Q: Which surface does this antibody fragment cover on its target, the phosphocarrier protein HPr from Mycoplasmatota?

Target: MKQHRFVISSKEGLHARPAAKLSQLASTYQDRIDIIYEDCQMTLKSIIGVMSLGIPEGAEFYIQVEGRNEDEMISRVQNLLLEEGLIE

Starting heavy (HC) and light (LC) variable domains: VH: QVQLQQSGPGLVKPSQTLSLTCGISGDSIDDDGQASNWLRQSPSRGLEWLGRTFYLEKWINDYAVSMKSRITINPDTSRNQFSLQLNSVTPEDTAVYYCARPYFKGKGRGPHGLAVWGRGTLVTVSS VL: QSVLTQPPSASGTPGQRVTISCSGSSSNIGGFGLNWYQQVPGKPPKLLIYYNNKRASGVSDRFSGSKSGTSASLAISGLQSEDEADYYCEALDGNDSGEVFGGGTKLTVL

Predicted complex (target, then binder):
């Protein structure tokens, strides 16, 4: 199991479009991958669930991966967040 | 003042296809993060979520696992409506069917719940 | 068998405070916010509470919600005869199966 901390730098937060891209990426992973925000832990694979979190600018959240190729999956998530301008 | 208008037949024979339509006024079916849902309610099973459709770069459908082999939900952006088709019905599919949507256009935390409901359509599956 | 568990009935007298419980798991209530609906016979459900404790527009402040771990509670203070209805809890299902509902609680005002 690997857990990685991220902090949103985008003024719009983790809004619908990047949330959908993140969930689509997560859906390619065969094993467990979750997003953790405050007291909520849920699968990253649910587009509607991730959209519903509404993570704002400056907020921290975690991605938790439990399965095969955990380090690779964390790197893909980080690269997506960078590409979408959500983190620095 | 978002409203949902349901239509469709109230009597369906076993083995046929149940087909219902829900029109949306005061909102757009393809607004980001605004899922259009179908549910049903019966005395024996209570409230059941059947599925939803929503738009994010493409149309996405989620179906209840128990229903996914028989259910289709289709959006129609030109008419601002969405449909339910449930194949191969049995008397156990007799229920009041509802369409429902959330209502919130700003950013928020967590799920917003189903704020807008159709009036319901009683569908009886009988010979 | 509902995924979310509610008592089948509850009762109180006018002016009392009543609570209705809802129990789930880490994959639903534990991972997502919990919503509450009121249903008067012959009408569709009405959203009362969303995301654990937020009142929907137009809902009286006599209604309040709370969540602790995988359990949630709806409280109705100053009970009135019009509160006699069925009450349902609901949450997203974190395993991509969509929405899950409780079996409902019939509230009787004595």
């Amino acid at each position: 199991m690997k857990q990685h901390r991220f902090v949103i730098s985008s003024k719009e937060g983790l809004h619908a479009r990047p949330a959908a891209k993140l969930s689509q990426l997560a859906s390619t992973y065969q094993d467990r991958i979750d997003i953790i925000y405050e007291d909520c832990q849920m699968t990253l694979k649910s587009i509607i669930g991730v959209m519903s979190l509404g993570i704002p600018e400056g907020a921290e959240f975690y991605i938790q991966v439990e399965g095969r190729n955990e380090d690779e999956m964390i790197s893909r998530v980080q690269n997506l967040l960078l590409e979408e301008g959500l983190i620095e | 003042q978002v409203q949902l208008q349901q239509s469709g037949p109230g009597l369906v024979k076993p083995s046929q296809t149940l087909s219902l339509t829900c029109g949306i006024s005061g909102d757009s079916i393809d607004d980001d993060g605004q899922a259009s849902n179908w549910l049903r309610q019966s005395p024996s099973r209570g409230l059941e979520w059947l599925g939803r459709t929503f738009y994010l770069e493409k149309w996405i459908n989620d179906y209840a696992v128990s229903m996914k082999s028989r259910i289709t939900i289709n959006p129609d952006t030109s008419r601002n409506q969405f449909s339910l088709q449930l194949n191969s019905v049995t008397p156990e599919d007799t229920a009041v069917y509802y369409c429902a949507r959330p209502y919130f256009k700003g950013k928020g935390r967590g799920p917003h719940g189903l704020a807008v409901w159709g009036r319901g359509t009683l569908v009886t599956v009988s010979s | 068998q509902s995924v979310l568990t509610q008592p089948p009935s509850a009762s109180g007298t006018p002016g009392q405070r009543v609570t209705i419980s809802c129990s789930g798991s880490s994959s639903n209530i534990g991972g997502f916010g919990l919503n509450w609906y009121q249903q008067v016979p012959g009408k569709p459900p009405k959203l009362l509470i969303y995301y654990n404790n937020k009142r929907a527009s137009g809902v009286s402040d006599r209604f309040s919600g709370s969540k602790s771990g995988t359990s949630a509670s709806l409280a109705i203070s100053g009970l009135q005869s019009e509160d006699e209805a069925d009450y349902y809890c609901e949450a997203l299902d974190g395993n991509d199966s969509g929405e899950v509902f409780g079996g409902g609680t019939k509230l009787t005002v004595l």

A: It covers helical stretches around target R17 and I48, with a neighbouring strand and loops. Binder residues carry HC or LC, and numbering is sequential along each chain, not by antibody convention. All structures and binding outcomes here are computational predictions, not experimental measurements.

Q: What happens with HC R52E, LC Y51W and LC D96T together?

A: HC R52 rests on target I48 and LC Y51 on C40, while LC D96 has no stable partner. The candidate ranks lower than the start. It has no reliable placement, so the contacts cannot show which swap hurts.

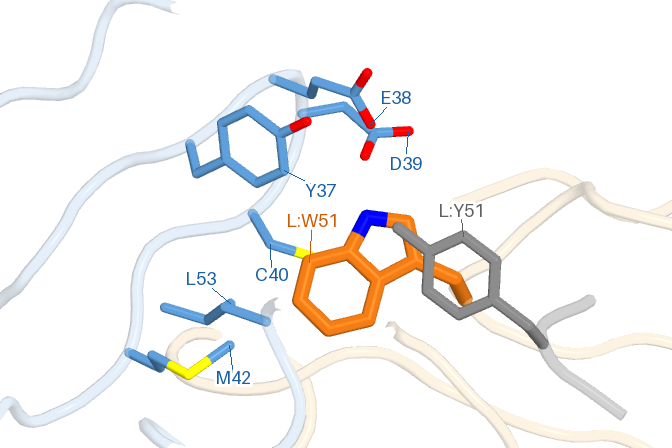
LC Y51W near target Y37, C40 and L53, with the old side chain gray, the new orange and the target blue. Each close-up shows one of several predicted models, with close polar atoms joined by dashes; the discussion ignores those that don't recur across predictions.

Q: And HC E57D with LC G94T?

A: HC E57 forms a salt bridge with target R17, and LC G94 grazes T43. Predicted affinity increases, making this the current lead. The shorter aspartate keeps the bridge, the threonine finds no lasting contact, and HC L56 leaves target M51. Nothing here clearly explains the gain.

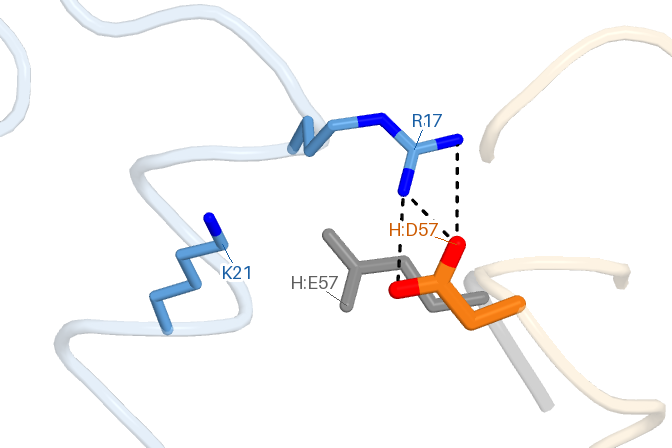
HC E57D beside target R17 and K21.

Q: What about HC G110I, in CDR-H3?

A: The glycine skims target M51, S52 and G54. The ranking hardly moves, so the lead stays. Isoleucine only brushes G54, apparently burying little, although LC Y51 picks up target L53.

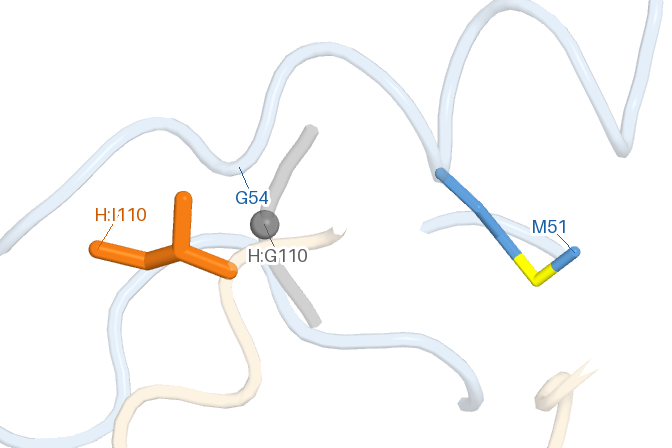
HC G110I with target M51 and G54.

Q: How does HC G108D fare?

A: This glycine just reaches target A16. Predicted affinity is essentially unchanged, and the swap is dropped. The acid finds no partner, and contacts gained elsewhere with target M51 and L53 bring no evident benefit.

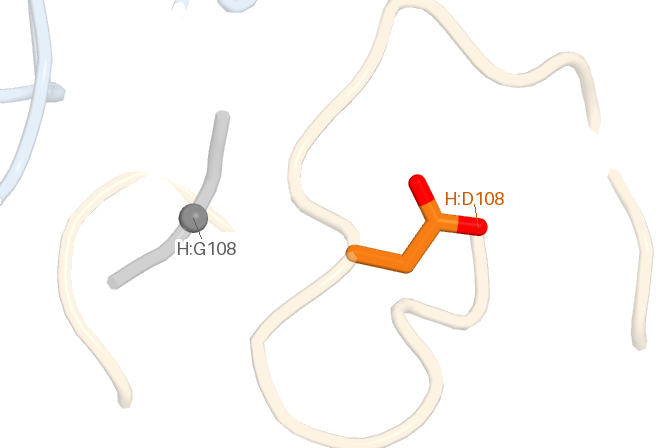
HC G108D, with the old binder overlaid on the new pose and no target residue close enough to draw.

Q: And HC G110Y?

A: Again the glycine lies lightly against target M51, S52 and G54. The candidate ranks level with the current lead, which stays. Tyrosine touches the same residues just as faintly, suggesting room for bulk but no pocket to fill.

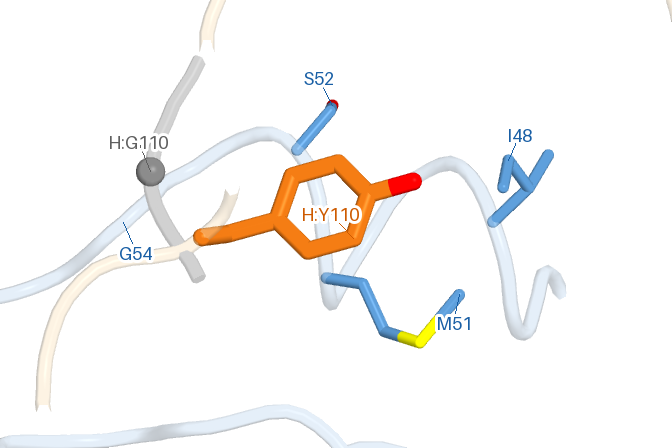
HC G110Y near target I48, M51, S52 and G54.

Q: What comes of HC L56Y with LC L92N?

A: HC L56 sits against target A16 and R17, and LC L92 against I48. Predicted affinity decreases sharply, and no dependable binding geometry emerges. The ring may crowd the helix, or the polar asparagine may poorly cover hydrophobic I48.

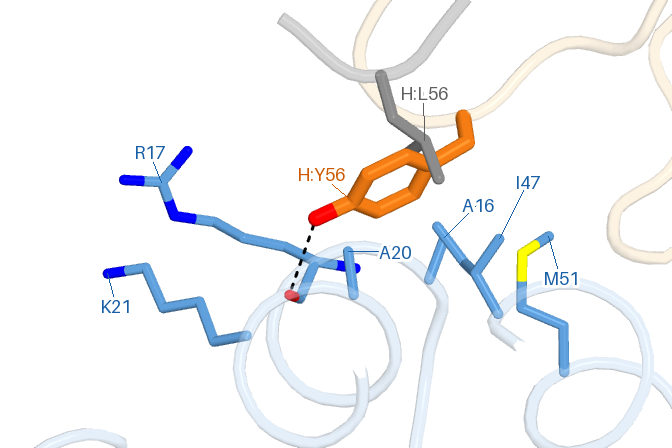
HC L56Y among target A16, R17, A20 and I47.

Q: What does HC A35I do in CDR-H1?

A: The alanine only grazes target I48. This candidate ranks higher and becomes the current lead. Isoleucine nestles against both I48 and M51, probably filling a hydrophobic gap that a methyl group leaves open. Elsewhere, HC R109 gains target P56, while LC Y51 meets L53 and hydrogen-bonds to the Y37 backbone.

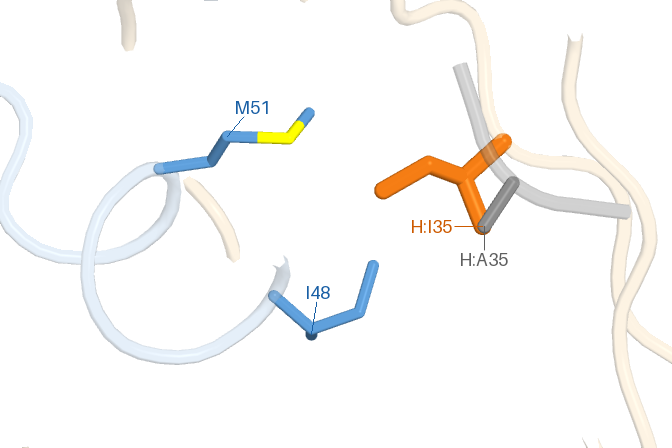
HC A35I beside target I48 and M51.

Q: How about HC R52K with HC L56Y?

A: The arginine lies on target I48, the leucine on A16 and R17. The pair ranks far worse, and its placement is uncertain. Lysine keeps the charge but lacks arginine's flat guanidinium group. That could matter, but so could the tyrosine.

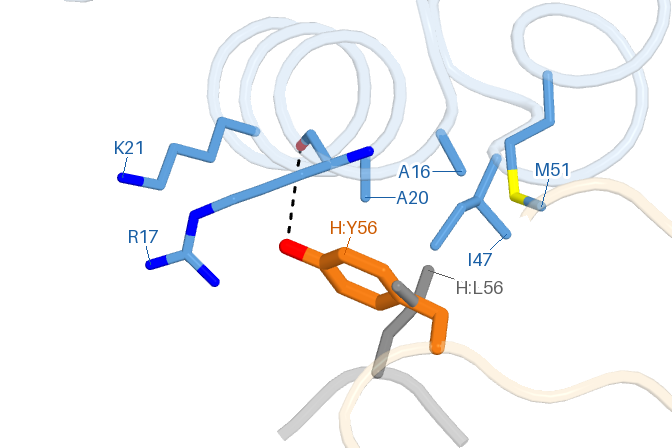
HC L56Y, here paired with HC R52K, near target A16, R17 and A20.

Q: And LC S97D, in CDR-L3?

A: The serine has no consistent contact with the target. Predicted affinity increases, and the swap joins the lead. Aspartate hydrogen-bonds to target S46 and fits against S46 and I48. This is the start of a helix, where exposed backbone amides often welcome a carboxylate, which may explain the gain. HC R109 also reaches target L14, while LC Y51 loses its bond to Y37.

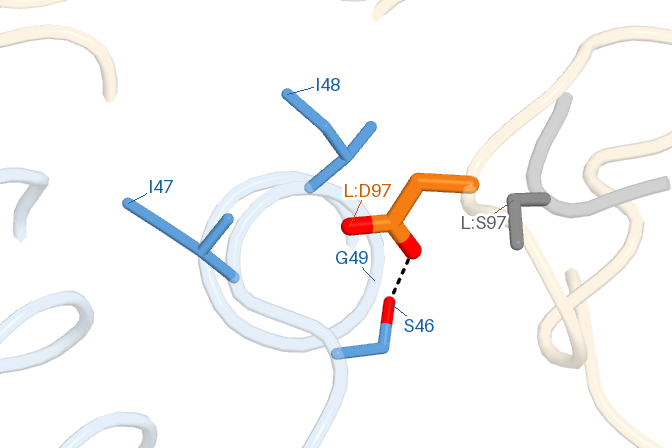
LC S97D beside target S46, I47, I48 and G49.

Q: What follows from HC R109Y?

A: The arginine hydrogen-bonds to the backbone of target E12 and G54, and lies along G13, L14, H15 and P56. The swap ranks lower. Tyrosine still touches L14, H15 and G54 but makes neither bond, and HC K107 loses its backbone bond to target A16. Arginine's reach and multiple donors seem better suited to these loops.

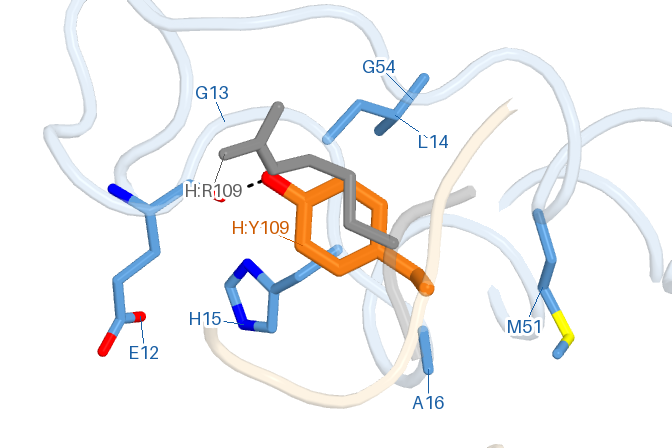
HC R109Y among target E12, L14, H15 and G54.

Q: What about HC R52F with HC L56Y?

A: The original residues cover target I48 and the A16–R17 pair, respectively. Predicted affinity decreases steeply, with no trustworthy pose. HC L56Y is common to three large losses, which makes it suspect, but it never appears alone.

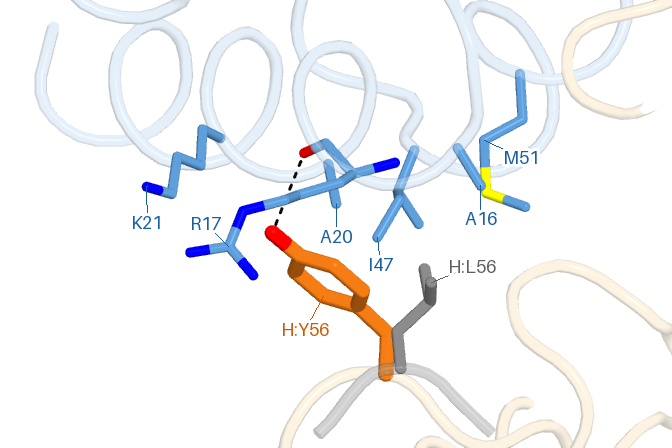
HC L56Y, here paired with HC R52F, near target A16, R17 and A20.

Q: And HC D32S with HC G110N?

A: HC D32 forms a salt bridge with target R17, and HC G110 a backbone hydrogen bond with M51. The candidate ranks worse. Both bonds disappear, and HC K107 slips off target E12 and H15, though LC K54 gains a salt bridge to E38. Since position 110 tolerates larger residues in earlier candidates, the missing acid is a plausible but unproven cause.

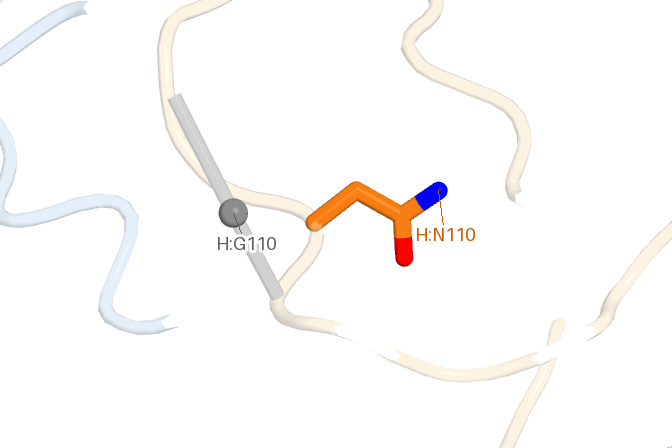
HC G110N, with the old binder overlaid on the new pose and no target residue near enough to show.

Q: How does HC K107G turn out?

A: The lysine forms a salt bridge with target E12, leans on H15 and bonds backbone to backbone with A16. With glycine, predicted affinity decreases. Those contacts vanish, and HC R109 loses its hold on target E12, G13 and L14. The lysine probably helps anchor CDR-H3 to this loop.

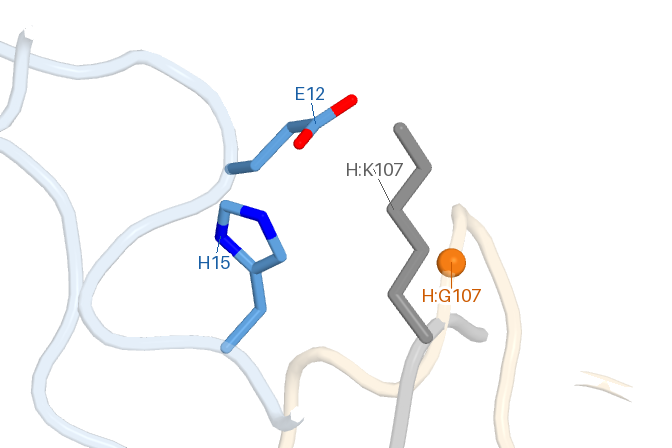
HC K107G beside target E12 and H15.

Q: What of LC G31A with LC D97T?

A: The glycine skirts target C40, Q41 and M42, while the aspartate holds S46 and I48. Together the swaps rank lower. Alanine still grazes Q41 and M42, but threonine makes no stable contact, and LC Y51 leaves target Y37. Losing the carboxylate likely costs something, though the alanine may contribute.

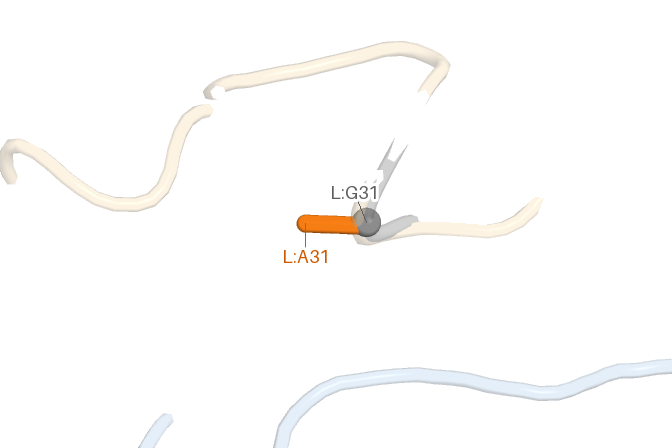
LC G31A, with the old binder overlaid on the new pose and no target residue within drawing range.

Q: And HC F54Y with HC I60L?

A: The phenylalanine covers target I47, I48 and M51, and the isoleucine just brushes I47. The candidate ranks about the same, so the lead stands. Tyrosine retains only I48, leucine has no firm contact, and LC T94 gains target M42. Small gains and losses may cancel.

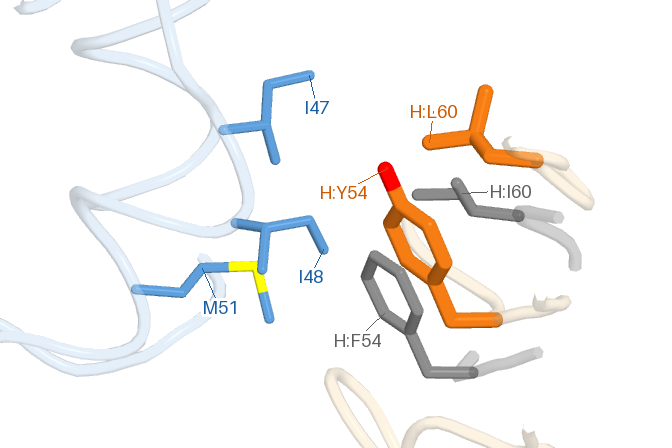
HC F54Y and HC I60L near target I47, I48 and M51.

Q: What about HC F54Y, HC L56I and HC G108W together?

A: HC F54 rests on target I47, I48 and M51, HC L56 on A16 and R17, and HC G108 faintly on A16 and M51. The trio ranks better and becomes the current lead. Tyrosine keeps I47 and I48, isoleucine adds A20, and tryptophan settles over G54. The added packing may outweigh the backbone bonds lost by HC K107 and R109, but no single swap can take the credit.

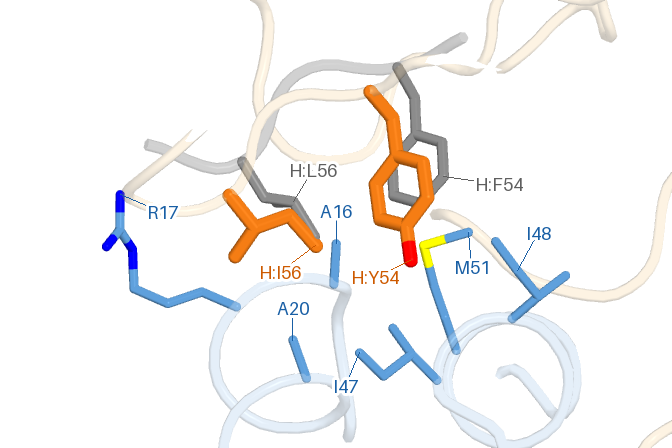
HC L56I and HC F54Y with target A16, R17, A20, I47 and I48.

Q: What does LC G31N do?

A: The glycine sits at the fringe of target C40 and Q41. Predicted affinity decreases greatly. Asparagine merely grazes Q41 and M42, while LC F32 loses target L53, LC T94 loses S46, and LC D97 loses a bond to the I47 backbone. Glycine may allow a loop shape or close approach that side chains disturb, consistent with the drop in the LC G31A candidate.

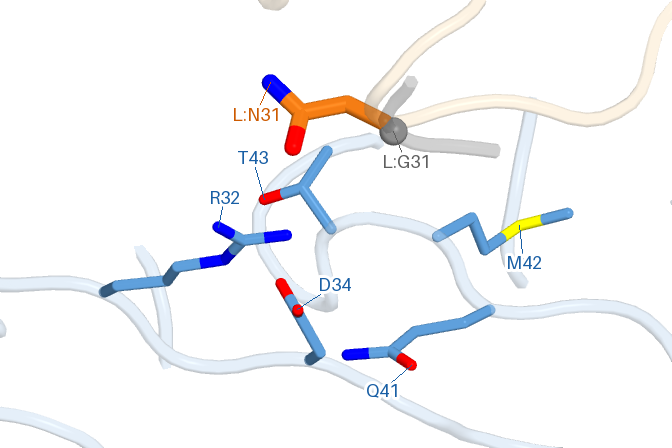
LC G31N near target Q41, M42 and T43, with the old binder overlaid on the new pose.

Q: And HC R52K, HC D57H and LC L92F?

A: HC R52 and LC L92 both press on target I48, and HC D57 pairs with R17. This candidate ranks much lower. The pose shifts, lysine scarcely reaches I48, and histidine forms no salt bridge. Phenylalanine meets I48, G49 and S52, but unchanged binder residues lose I47, R17 and S46. The lost bridge and the displacement probably both matter.

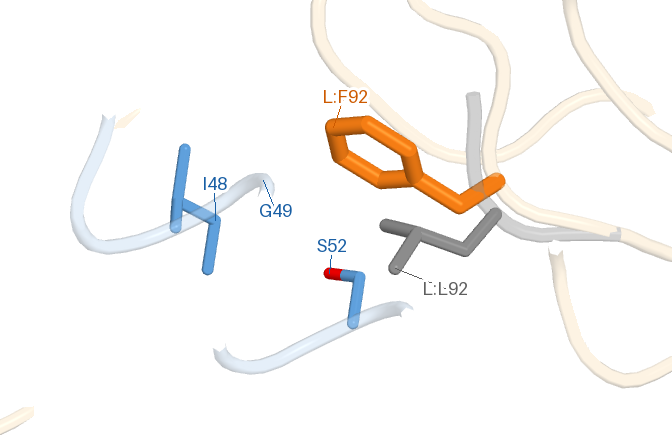
LC L92F beside target I48, G49 and S52, with the old binder overlaid on the new pose.

Q: Which design ranks highest overall?

A: The one with HC A35I, F54Y, L56I, E57D and G108W, plus LC G94T and S97D. It ranks far higher than the start, with a confidently predicted interface.

Final sequences: VH: QVQLQQSGPGLVKPSQTLSLTCGISGDSIDDDGQISNWLRQSPSRGLEWLGRTYYIDKWINDYAVSMKSRITINPDTSRNQFSLQLNSVTPEDTAVYYCARPYFKGKWRGPHGLAVWGRGTLVTVSS VL: QSVLTQPPSASGTPGQRVTISCSGSSSNIGGFGLNWYQQVPGKPPKLLIYYNNKRASGVSDRFSGSKSGTSASLAISGLQSEDEADYYCEALDTNDDGEVFGGGTKLTVL

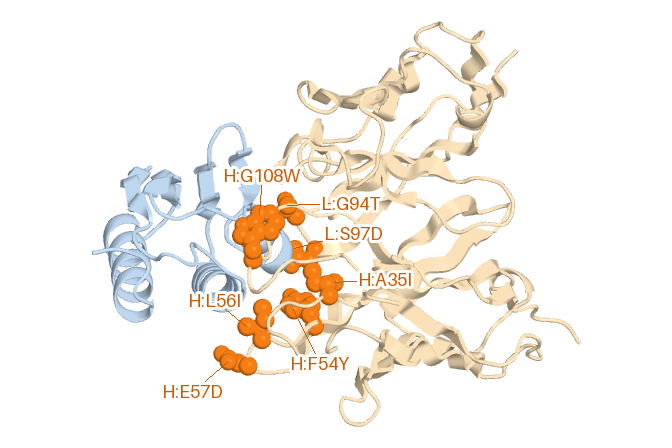
The whole final complex, with the target pale blue, the binder pale orange and changed side chains as orange spheres.

Q: So what does this target want from a binder?

A: The predictions favor close cover of target I47, I48 and M51, with isoleucine at HC 35, an aromatic ring at HC 54, arginine at HC 52 and leucine at LC 92. They favor an acid at HC 57 facing target R17, with an aliphatic residue at HC 56 beside it. Aspartate at LC 97 suits the helix start, bonding to target S46 and the I47 and I48 backbone. In CDR-H3, they favor keeping HC K107 and R109 and accommodate tryptophan at HC 108, while bulk at HC 110 adds nothing.

Avoid enlarging LC G31, especially to asparagine. Be wary of tyrosine at HC 56 and of replacing HC D32, HC R52, HC D57 or LC L92, though those warnings rest on combined swaps.